# Reading a nanobody interface, mutation by mutation

Target, a polymerase nucleotidyl transferase domain-containing protein: MSRKNIEAEIRYITRQLIEKYSPERVILFGSAVRGDFGPDSDLDFLIIKKKTPRRRIDRMHELRDLIDYHVATDFLIYRPDEFEKRIRMGDPFLKIVLQEGKVLYG

Starting binder, a nanobody (VHH): EVQLVESGGGLVQPGGSLRLSCAASGFTIFLDTMYWVRQAPGKGLEWVSEISNVGGTTKYPDSVKGRFTISRDNAKNTLYLQMNSLRPEDTAVYYCAKISKNYILGPTMYRGQGTLVTVSS

Computed backbone of the complex, before any changes:
Amino acid sequence: MSRKNIEAEIRYITRQLIEKYSPERVILFGSAVRGDFGPDSDLDFLIIKKKTPRRRIDRMHELRDLIDYHVATDFLIYRPDEFEKRIRMGDPFLKIVLQEGKVLYG
Amino acid sequence: EVQLVESGGGLVQPGGSLRLSCAASGFTIFLDTMYWVRQAPGKGLEWVSEISNVGGTTKYPDSVKGRFTISRDNAKNTLYLQMNSLRPEDTAVYYCAKISKNYILGPTMYRGQGTLVTVSS
């Protein structure tokens, strides 16, 4: 998929998240940000959302029902307090997402 | 809803010190880049300091470097600006600010109503 097509898909997903899901923050991370996005790559989004189900599977179902996307995409959905706790405890993955991710909303 | 409320301004003599506070609600300042900006009478907004998310890297323009210190108290969700060796040209309304990103619509600056700092010559 071309760079222009990937950017269009990111915009498409982001617009739907803003309009339909109403998150507090959307961060793009992974290969799409590093510039090494390839044919087998997923788009990776970290989303901070206050009002979301407690179980992770329910969060994914809620999101899947609301938005449409055409590229393999992973969503990591945290409540603000869950995200803060993990960062304060020194979670190295989430620190990388904050340091290297591109904030698309929030 | 994002809200910012500045306080701590006042009248001070040249060479004096003030500490400004900014109470934030609707978001977590630890996870965001925060700014102080100021507006002198009849002038535009001027950037005064910046503190990055999480890591807390600070930046200052030459006009205030060494005199002003930005900091935050994450437990209180409060941003501070310590201003030392104040000069008459520091007279301004001071605002704390955040930039909310929007990939579709472009960024939005949120700021409070400001707090007035007057440094009498």
């Amino acid at each position: 998929m071309s760079r222009k097509n990937i950017e269009a898909e990111i915009r498409y997903i982001t617009r739907q998240l803003i309009e339909k899901y109403s998150p507090e923050r959307v961060i793009l991370f992974g290969s799409a940000v590093r510039g090494d996005f390839g044919p087998d790559s997923d788009l990776d989004f970290l989303i901070i959302k206050k009002k979301t189900p407690r179980r992770r599977i329910d969060r994914m179902h809620e999101l899947r029902d609301l938005i449409d996307y055409h590229v393999a995409t992973d969503f990591l959905i945290y409540r603000p307090d869950e995200f803060e706790k993990r960062i304060r405890m020194g979670d190295p993955f989430l620190k990388i997402v904050l340091q290297e991710g591109k904030v698309l909303y929030g | 809803e994002v809200q910012l409320v500045e306080s701590g301004g006042g009248l001070v003599q040249p060479g004096g010190s003030l500490r400004l506070s900014c109470a934030a609600s609707g978001f977590t300042i630890f996870l965001d880049t925060m700014y102080w900006v100021r507006q002198a009478p009849g002038k535009g907004l001027e950037w005064v300091s910046e503190i990055s998310n999480v890591g807390g890297t600070t930046k200052y323009p030459d006009s205030v470097k060494g005199r002003f210190t930005i900091s935050r108290d994450n437990a209180k969700n409060t941003l501070y600006l310590q201003m030392n060796s104040l000069r008459p040209e520091d007279t301004a309304v001071y605002y704390c600010a955040k930039i909310s990103k929007n990939y579709i619509l472009g960024p939005t600056m949120y700021r409070g109503q400001g707090t007035l700092v007057t440094v009498s010559s």

The site spans helices and strands. From the binder's CDR1 and CDR2 loops, Phe30, Leu31 and Val54 meet a hydrophobic patch around target Phe83 and Ile87, while binder Asp32 forms a salt bridge with target Arg25. CDR3 pairs backbone to backbone with target Leu104 and Gly106 and sets its own Tyr103 and Ile104 against the helix carrying target Arg11.

Numbering is sequential along each chain and follows no antibody scheme. All structures and binding outcomes here are computed, not measured.

## Trial 1

Problem: Is Phe30→Leu + Val54→Leu + Ser100→Ala predicted to improve on the starting binder?

Solution: No, it is a predicted step backward. Leu30 keeps target Ile87 but trades Arg88 for Leu98, and Leu54 shifts from target Ile87 to Leu98 and Gln99. Ala100, like the serine, only grazes the target. Losing the aromatic ring may cost packing, though no mutation is tested alone. The starting binder remains the current lead.

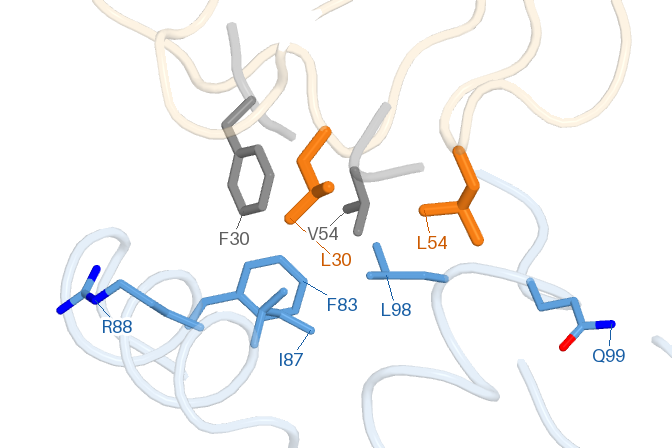
Phe30→Leu + Val54→Leu, with old side chains gray, new ones orange, and target residues including Ile87, Arg88 and Leu98 blue. Dashes in these pictures mark polar contacts in a single prediction; the discussion ignores those that don't recur across predictions.

## Trial 2

Problem: In which direction does Phe30→Asn + Tyr103→Val push predicted binding?

Solution: Sharply downward. Where Phe30 lies against target Ile87 and Arg88, Asn30 finds no lasting partner. Val103 keeps the backbone hydrogen bond to target Leu104 and picks up Thr14, but gives up Ile10, Arg11 and Lys102. Backbone pairing apparently cannot make up for removing two broad aromatic surfaces.

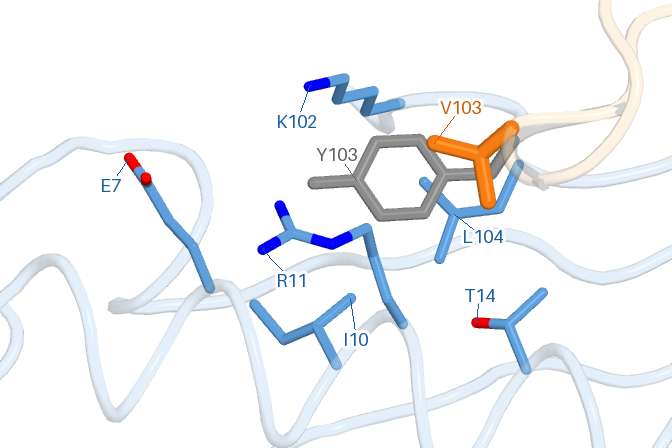
Tyr103→Val among target Ile10, Arg11, Thr14, Lys102 and Leu104.

## Trial 3

Problem: How would you characterise the predicted effect of Thr28→His + Asn53→His + Ile104→Gln?

Solution: Very unfavourable: modelled binding suffers badly. The variant cannot be placed reliably on the target, so there are no new contacts to read. Thr28 and Asn53 are marginal beforehand, whereas Ile104 rests on target Arg11, Thr14 and Arg15, which makes its polar replacement the likeliest suspect.

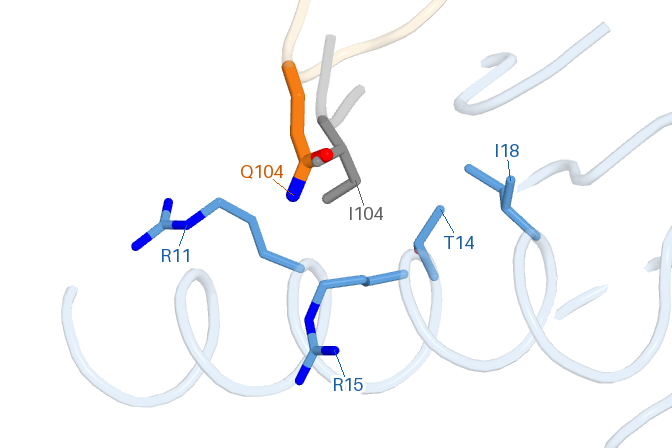
Ile104→Gln beside target Arg11, Thr14, Arg15 and Ile18.

## Trial 4

Problem: If we introduce Thr28→Arg + Val54→Phe, does predicted binding go down?

Solution: No, it goes up. Thr28 hardly reaches target Glu84, but the longer, positive Arg28 forms a salt bridge with it. Phe54 keeps the valine's contact with target Ile87 and adds Leu98. Nearby, binder Phe30 leaves target Arg88 and gains Phe83, Glu84 and Leu98. Charge pairing and fuller hydrophobic coverage may both contribute, and this variant becomes the current lead.

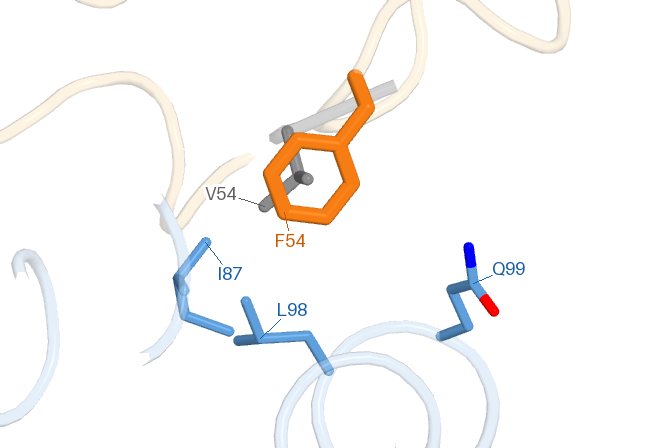
Val54→Phe beside target Ile87, Leu98 and Gln99.

## Trial 5

Problem: Should we expect Arg28→Thr + Asp32→Tyr to leave binding intact, or change it?

Solution: Expect a change, much for the worse. The salt bridges to target Glu84 and Arg25 both disappear. Thr28 and Tyr32 each hydrogen-bond to target Glu24 instead, and binder Phe30 slips off target Phe83 and Leu98. These neutral contacts seem poor substitutes for matched charges.

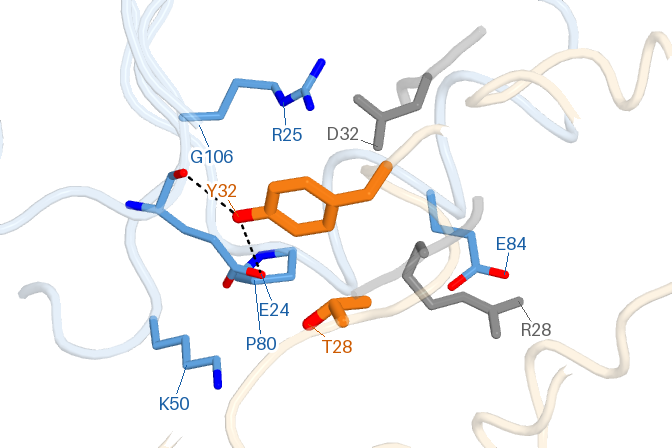
Arg28→Thr + Asp32→Tyr with target Glu24, Arg25, Pro80 and Glu84.

## Trial 6

Problem: Is the Phe30→Tyr + Leu31→Trp + Asn53→Asp variant expected to bind less well than the current lead?

Solution: No, it is predicted to bind better. Trp31 retains the leucine's backbone hydrogen bond to target Arg25 and its packing on Ile48 and Phe83, adding contact with Pro80 and a hydrogen bond to Glu84. Tyr30 shifts from the hydrophobic patch to lie on target Glu84 and Arg88. Asp53 only brushes target Arg25, and binder Lys98 no longer sits close to that like charge. Broader packing and reduced repulsion could both help. All three mutations enter the current lead.

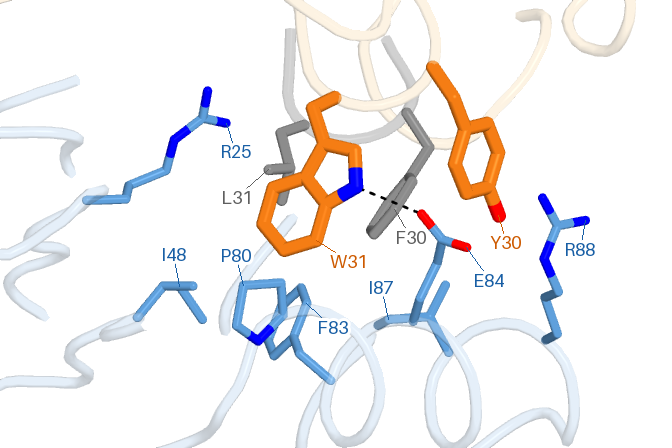
Phe30→Tyr + Leu31→Trp among target Arg25, Ile48, Pro80, Phe83, Glu84 and Arg88.

## Trial 7

Problem: Is Tyr30→Phe + Phe54→Val + Ile104→Pro predicted to improve on the current lead?

Solution: No, the prediction is a long step backward. No trustworthy bound arrangement emerges. Phe30 and Val54 both occur in the starting interface, so suspicion falls on Pro104, which constrains the backbone where isoleucine meets the target helix. Removing the Phe54 ring from target Phe83, Ile87 and Leu98 may add to the cost.

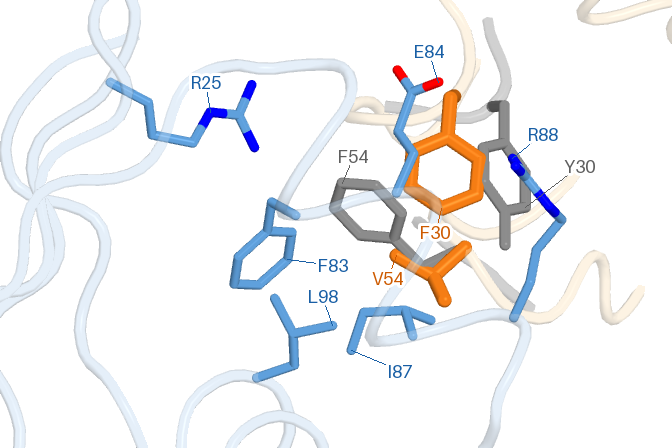
Tyr30→Phe + Phe54→Val near target Phe83, Glu84, Ile87, Arg88 and Leu98.

## Trial 8

Problem: Which way does Tyr30→Phe + Lys101→Tyr move predicted binding?

Solution: Nowhere much; it stays about level. Phe30 keeps target Glu84 and lets go of Arg88. Tyr101 does what the lysine does, touching target Val103 and pairing with the backbone of Gly106. That bond needs no particular side chain, which may explain the tolerance. The current lead is unchanged.

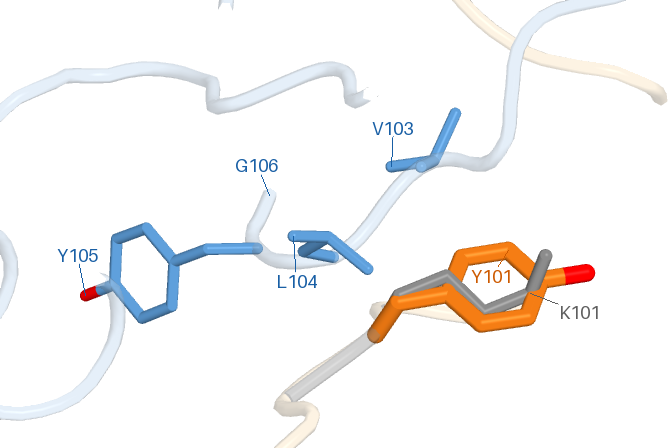
Lys101→Tyr alongside target Val103, Leu104, Tyr105 and Gly106.

## Trial 9

Problem: What is the predicted effect of Trp31→Met + Lys101→Tyr?

Solution: Strongly unfavourable for computed binding. Met31 holds on to target Arg25 and Pro80 but loses Ile48, Phe83 and Glu84. A new salt bridge from binder Asp53 to target Arg25 does not compensate. Since Tyr101 again preserves the lysine's contacts, the lost packing at position 31 is the likelier cause in this setting.

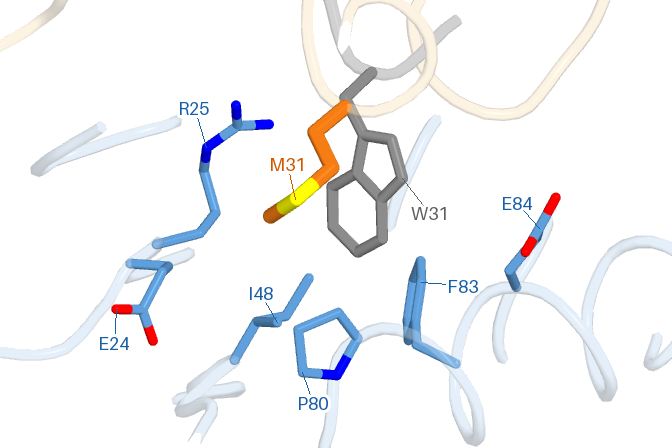
Trp31→Met among target Arg25, Ile48, Pro80, Phe83 and Glu84.

## Trial 10

Problem: If we introduce Tyr30→Ile + Phe54→Leu + Ile99→Thr, does predicted binding go down?

Solution: Yes, it drops steeply. Ile30 loses the tyrosine's hold on target Glu84 and Arg88, while Leu54 keeps target Leu98 but not Phe83 or Ile87. Thr99 gives up an already faint contact. Binder Trp31 also loses its hydrogen bond to target Glu84, and binder Lys98 again approaches target Arg25. The smaller aliphatic side chains probably cannot span what the rings cover.

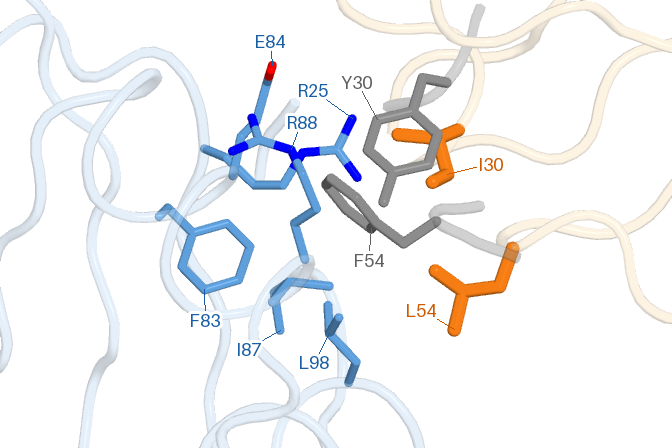
Tyr30→Ile + Phe54→Leu near target Phe83, Glu84, Ile87, Arg88 and Leu98.

## Trial 11

Problem: Should we expect Tyr30→Phe + Asn102→Asp to preserve binding, or alter it?

Solution: Expect it to alter for the worse. The contacts do not explain why: Phe30 still meets target Glu84 and Arg88, and Asp102 still meets target Tyr105. Because Tyr30→Phe is part of the neutral pair in trial 8, the new charge at binder position 102 is the more plausible cause.

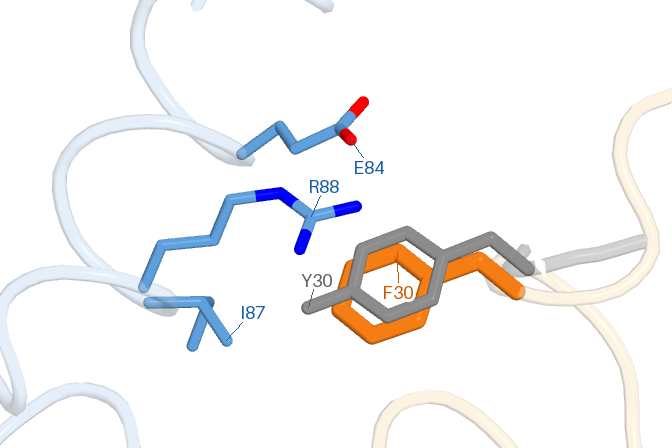
Tyr30→Phe beside target Glu84, Ile87 and Arg88.

## Trial 12

Problem: Would the Ile99→Tyr + Asn102→Met variant be expected to bind less well than the current lead?

Solution: Yes, its predicted binding is far weaker. In the current lead, Ile99 skims target Gly106 and Asn102 leans on target Tyr105. The variant has no dependable placement to compare with this. Bulkier side chains might distort CDR3, but that is conjecture.

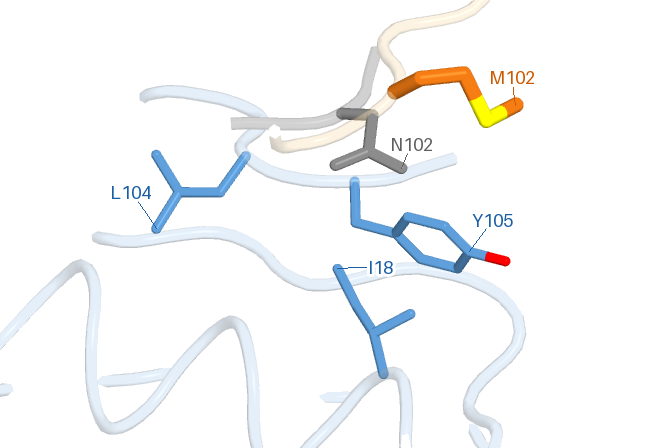
Asn102→Met near target Ile18, Leu104 and Tyr105.

## Trial 13

Problem: Is Trp31→Met + Asp53→Asn + Lys101→Tyr predicted to improve on the current lead?

Solution: Yes, it is a predicted improvement. Met31 gives up the tryptophan's contacts with target Pro80 and Glu84 but nestles against Arg25, Ile48, Phe83 and Leu98. Asn53 settles on target Leu98, and binder Tyr30 gains target Phe83, Ile87 and Leu98. Tyr101 keeps the lysine's contacts.

Only Asp53→Asn separates this variant from that of trial 9, so it accounts for the reversal. Perhaps aspartate, drawn toward target Arg25, holds the loops where methionine packs poorly, while neutral asparagine lets them close over the hydrophobic patch. All three mutations pass into the current lead.

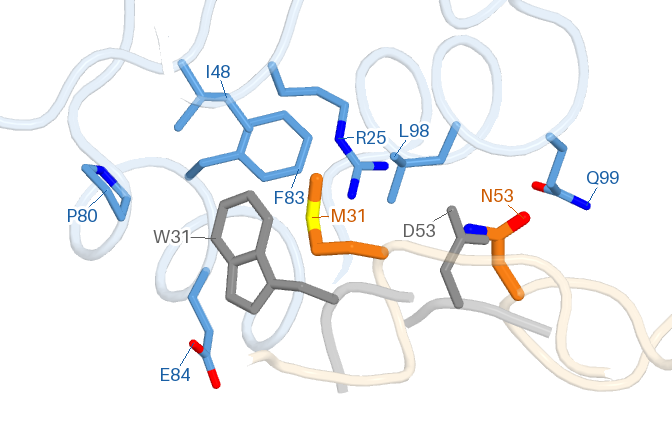
Trp31→Met + Asp53→Asn among target Arg25, Ile48, Phe83 and Leu98.

## Trial 14

Problem: In which direction does Tyr30→Asn + Asn53→Tyr push predicted binding?

Solution: Far downward. Asn30 hydrogen-bonds to target Glu84 but abandons Phe83, Ile87 and Leu98. Tyr53 keeps target Leu98 and adds Val103, yet binder Met31 loses much of its packing. As in trial 2, a small polar residue at position 30 seems ill suited to this patch, although Tyr53 may also displace its neighbours.

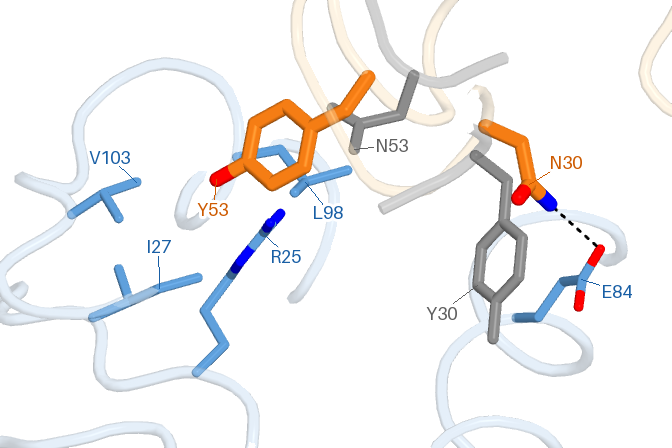
Tyr30→Asn + Asn53→Tyr near target Glu84, Leu98 and Val103, with the old binder superimposed on the new pose.

## Trial 15

Problem: How would you describe the predicted effect of Asn53→Ser + Ser100→Gln + Tyr101→Leu?

Solution: Highly unfavourable: modelled binding falls a long way. Ser53 loses target Leu98, and binder Tyr30 comes away from target Phe83 and Leu98. Gln100 gains a hydrogen bond to target Tyr105, while Leu101 retains the tyrosine's contacts. Looser packing on the hydrophobic patch plausibly outweighs the added bond, but no single mutation can be blamed.

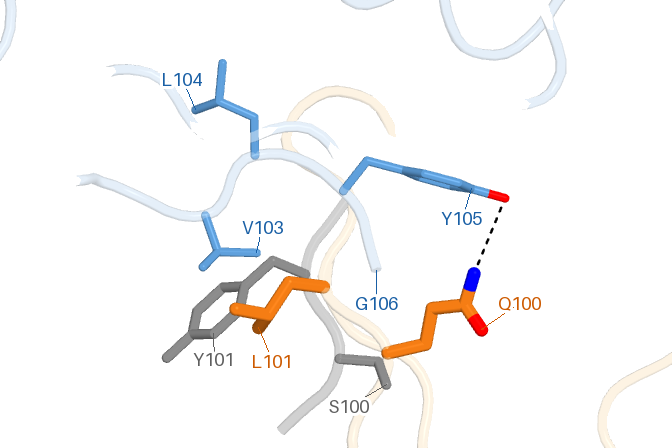
Ser100→Gln + Tyr101→Leu alongside target Val103, Tyr105 and Gly106.

## Trial 16

Problem: If we introduce Met31→Val + Ile104→Glu, does predicted binding go down?

Solution: Yes, it drops heavily. Where the variant sits is uncertain. Valine may be too short to replace methionine against target Ile48, Phe83 and Leu98. Glutamate looks like a partner for target Arg11 and Arg15, but arginines also offer hydrocarbon stems, which isoleucine may suit better. The current lead stands.

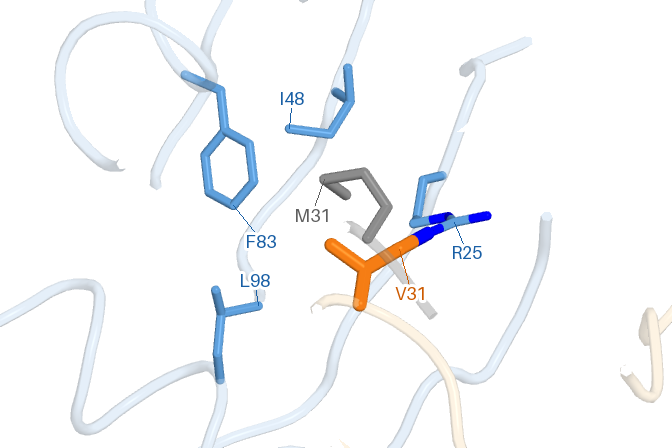
Met31→Val among target Arg25, Ile48, Phe83 and Leu98.

## The resulting design

The best design overall comes from trial 13 and is predicted to bind far better than the start, with a confidently modelled interface. It carries Thr28→Arg + Phe30→Tyr + Leu31→Met + Val54→Phe + Lys101→Tyr.

Its sequence: EVQLVESGGGLVQPGGSLRLSCAASGFRIYMDTMYWVRQAPGKGLEWVSEISNFGGTTKYPDSVKGRFTISRDNAKNTLYLQMNSLRPEDTAVYYCAKISYNYILGPTMYRGQGTLVTVSS

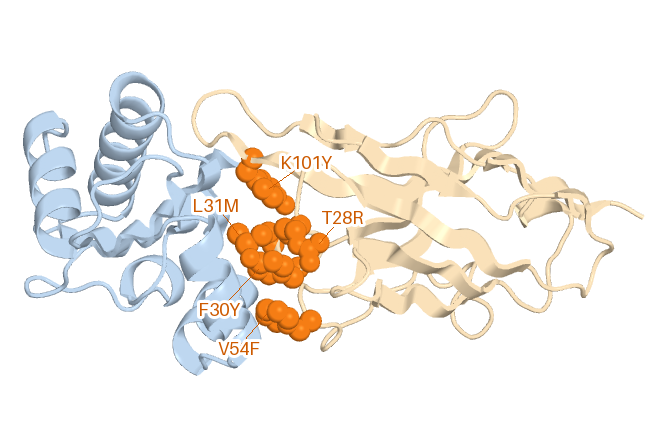
The whole final complex, with the target pale blue, the binder pale orange, and side chains that differ from the start as orange spheres.

## What this target wants

The predictions favour broad coverage of target Phe83, Ile87 and Leu98 by aromatic side chains at binder positions 30 and 54, with a large hydrophobic residue at 31. Positions 31 and 53 are best chosen together: tryptophan does well alongside Asp53, but methionine fares far better with Asn53. Beside this patch, the favoured designs pair binder Arg28 with target Glu84 and binder Asp32 with target Arg25.

In CDR3, the predictions favour keeping the backbone pairing with the target's terminal strand, along with binder Asn102, aromatic Tyr103 and hydrophobic Ile104. Binder position 101 accepts lysine or tyrosine.

They disfavour non-aromatic replacements at binder positions 30, 54 and 103, polar residues or proline at 104, and giving up the salt bridges from 28 and 32. Each warning rests on mutations made in combination, so the share belonging to any one position remains an inference.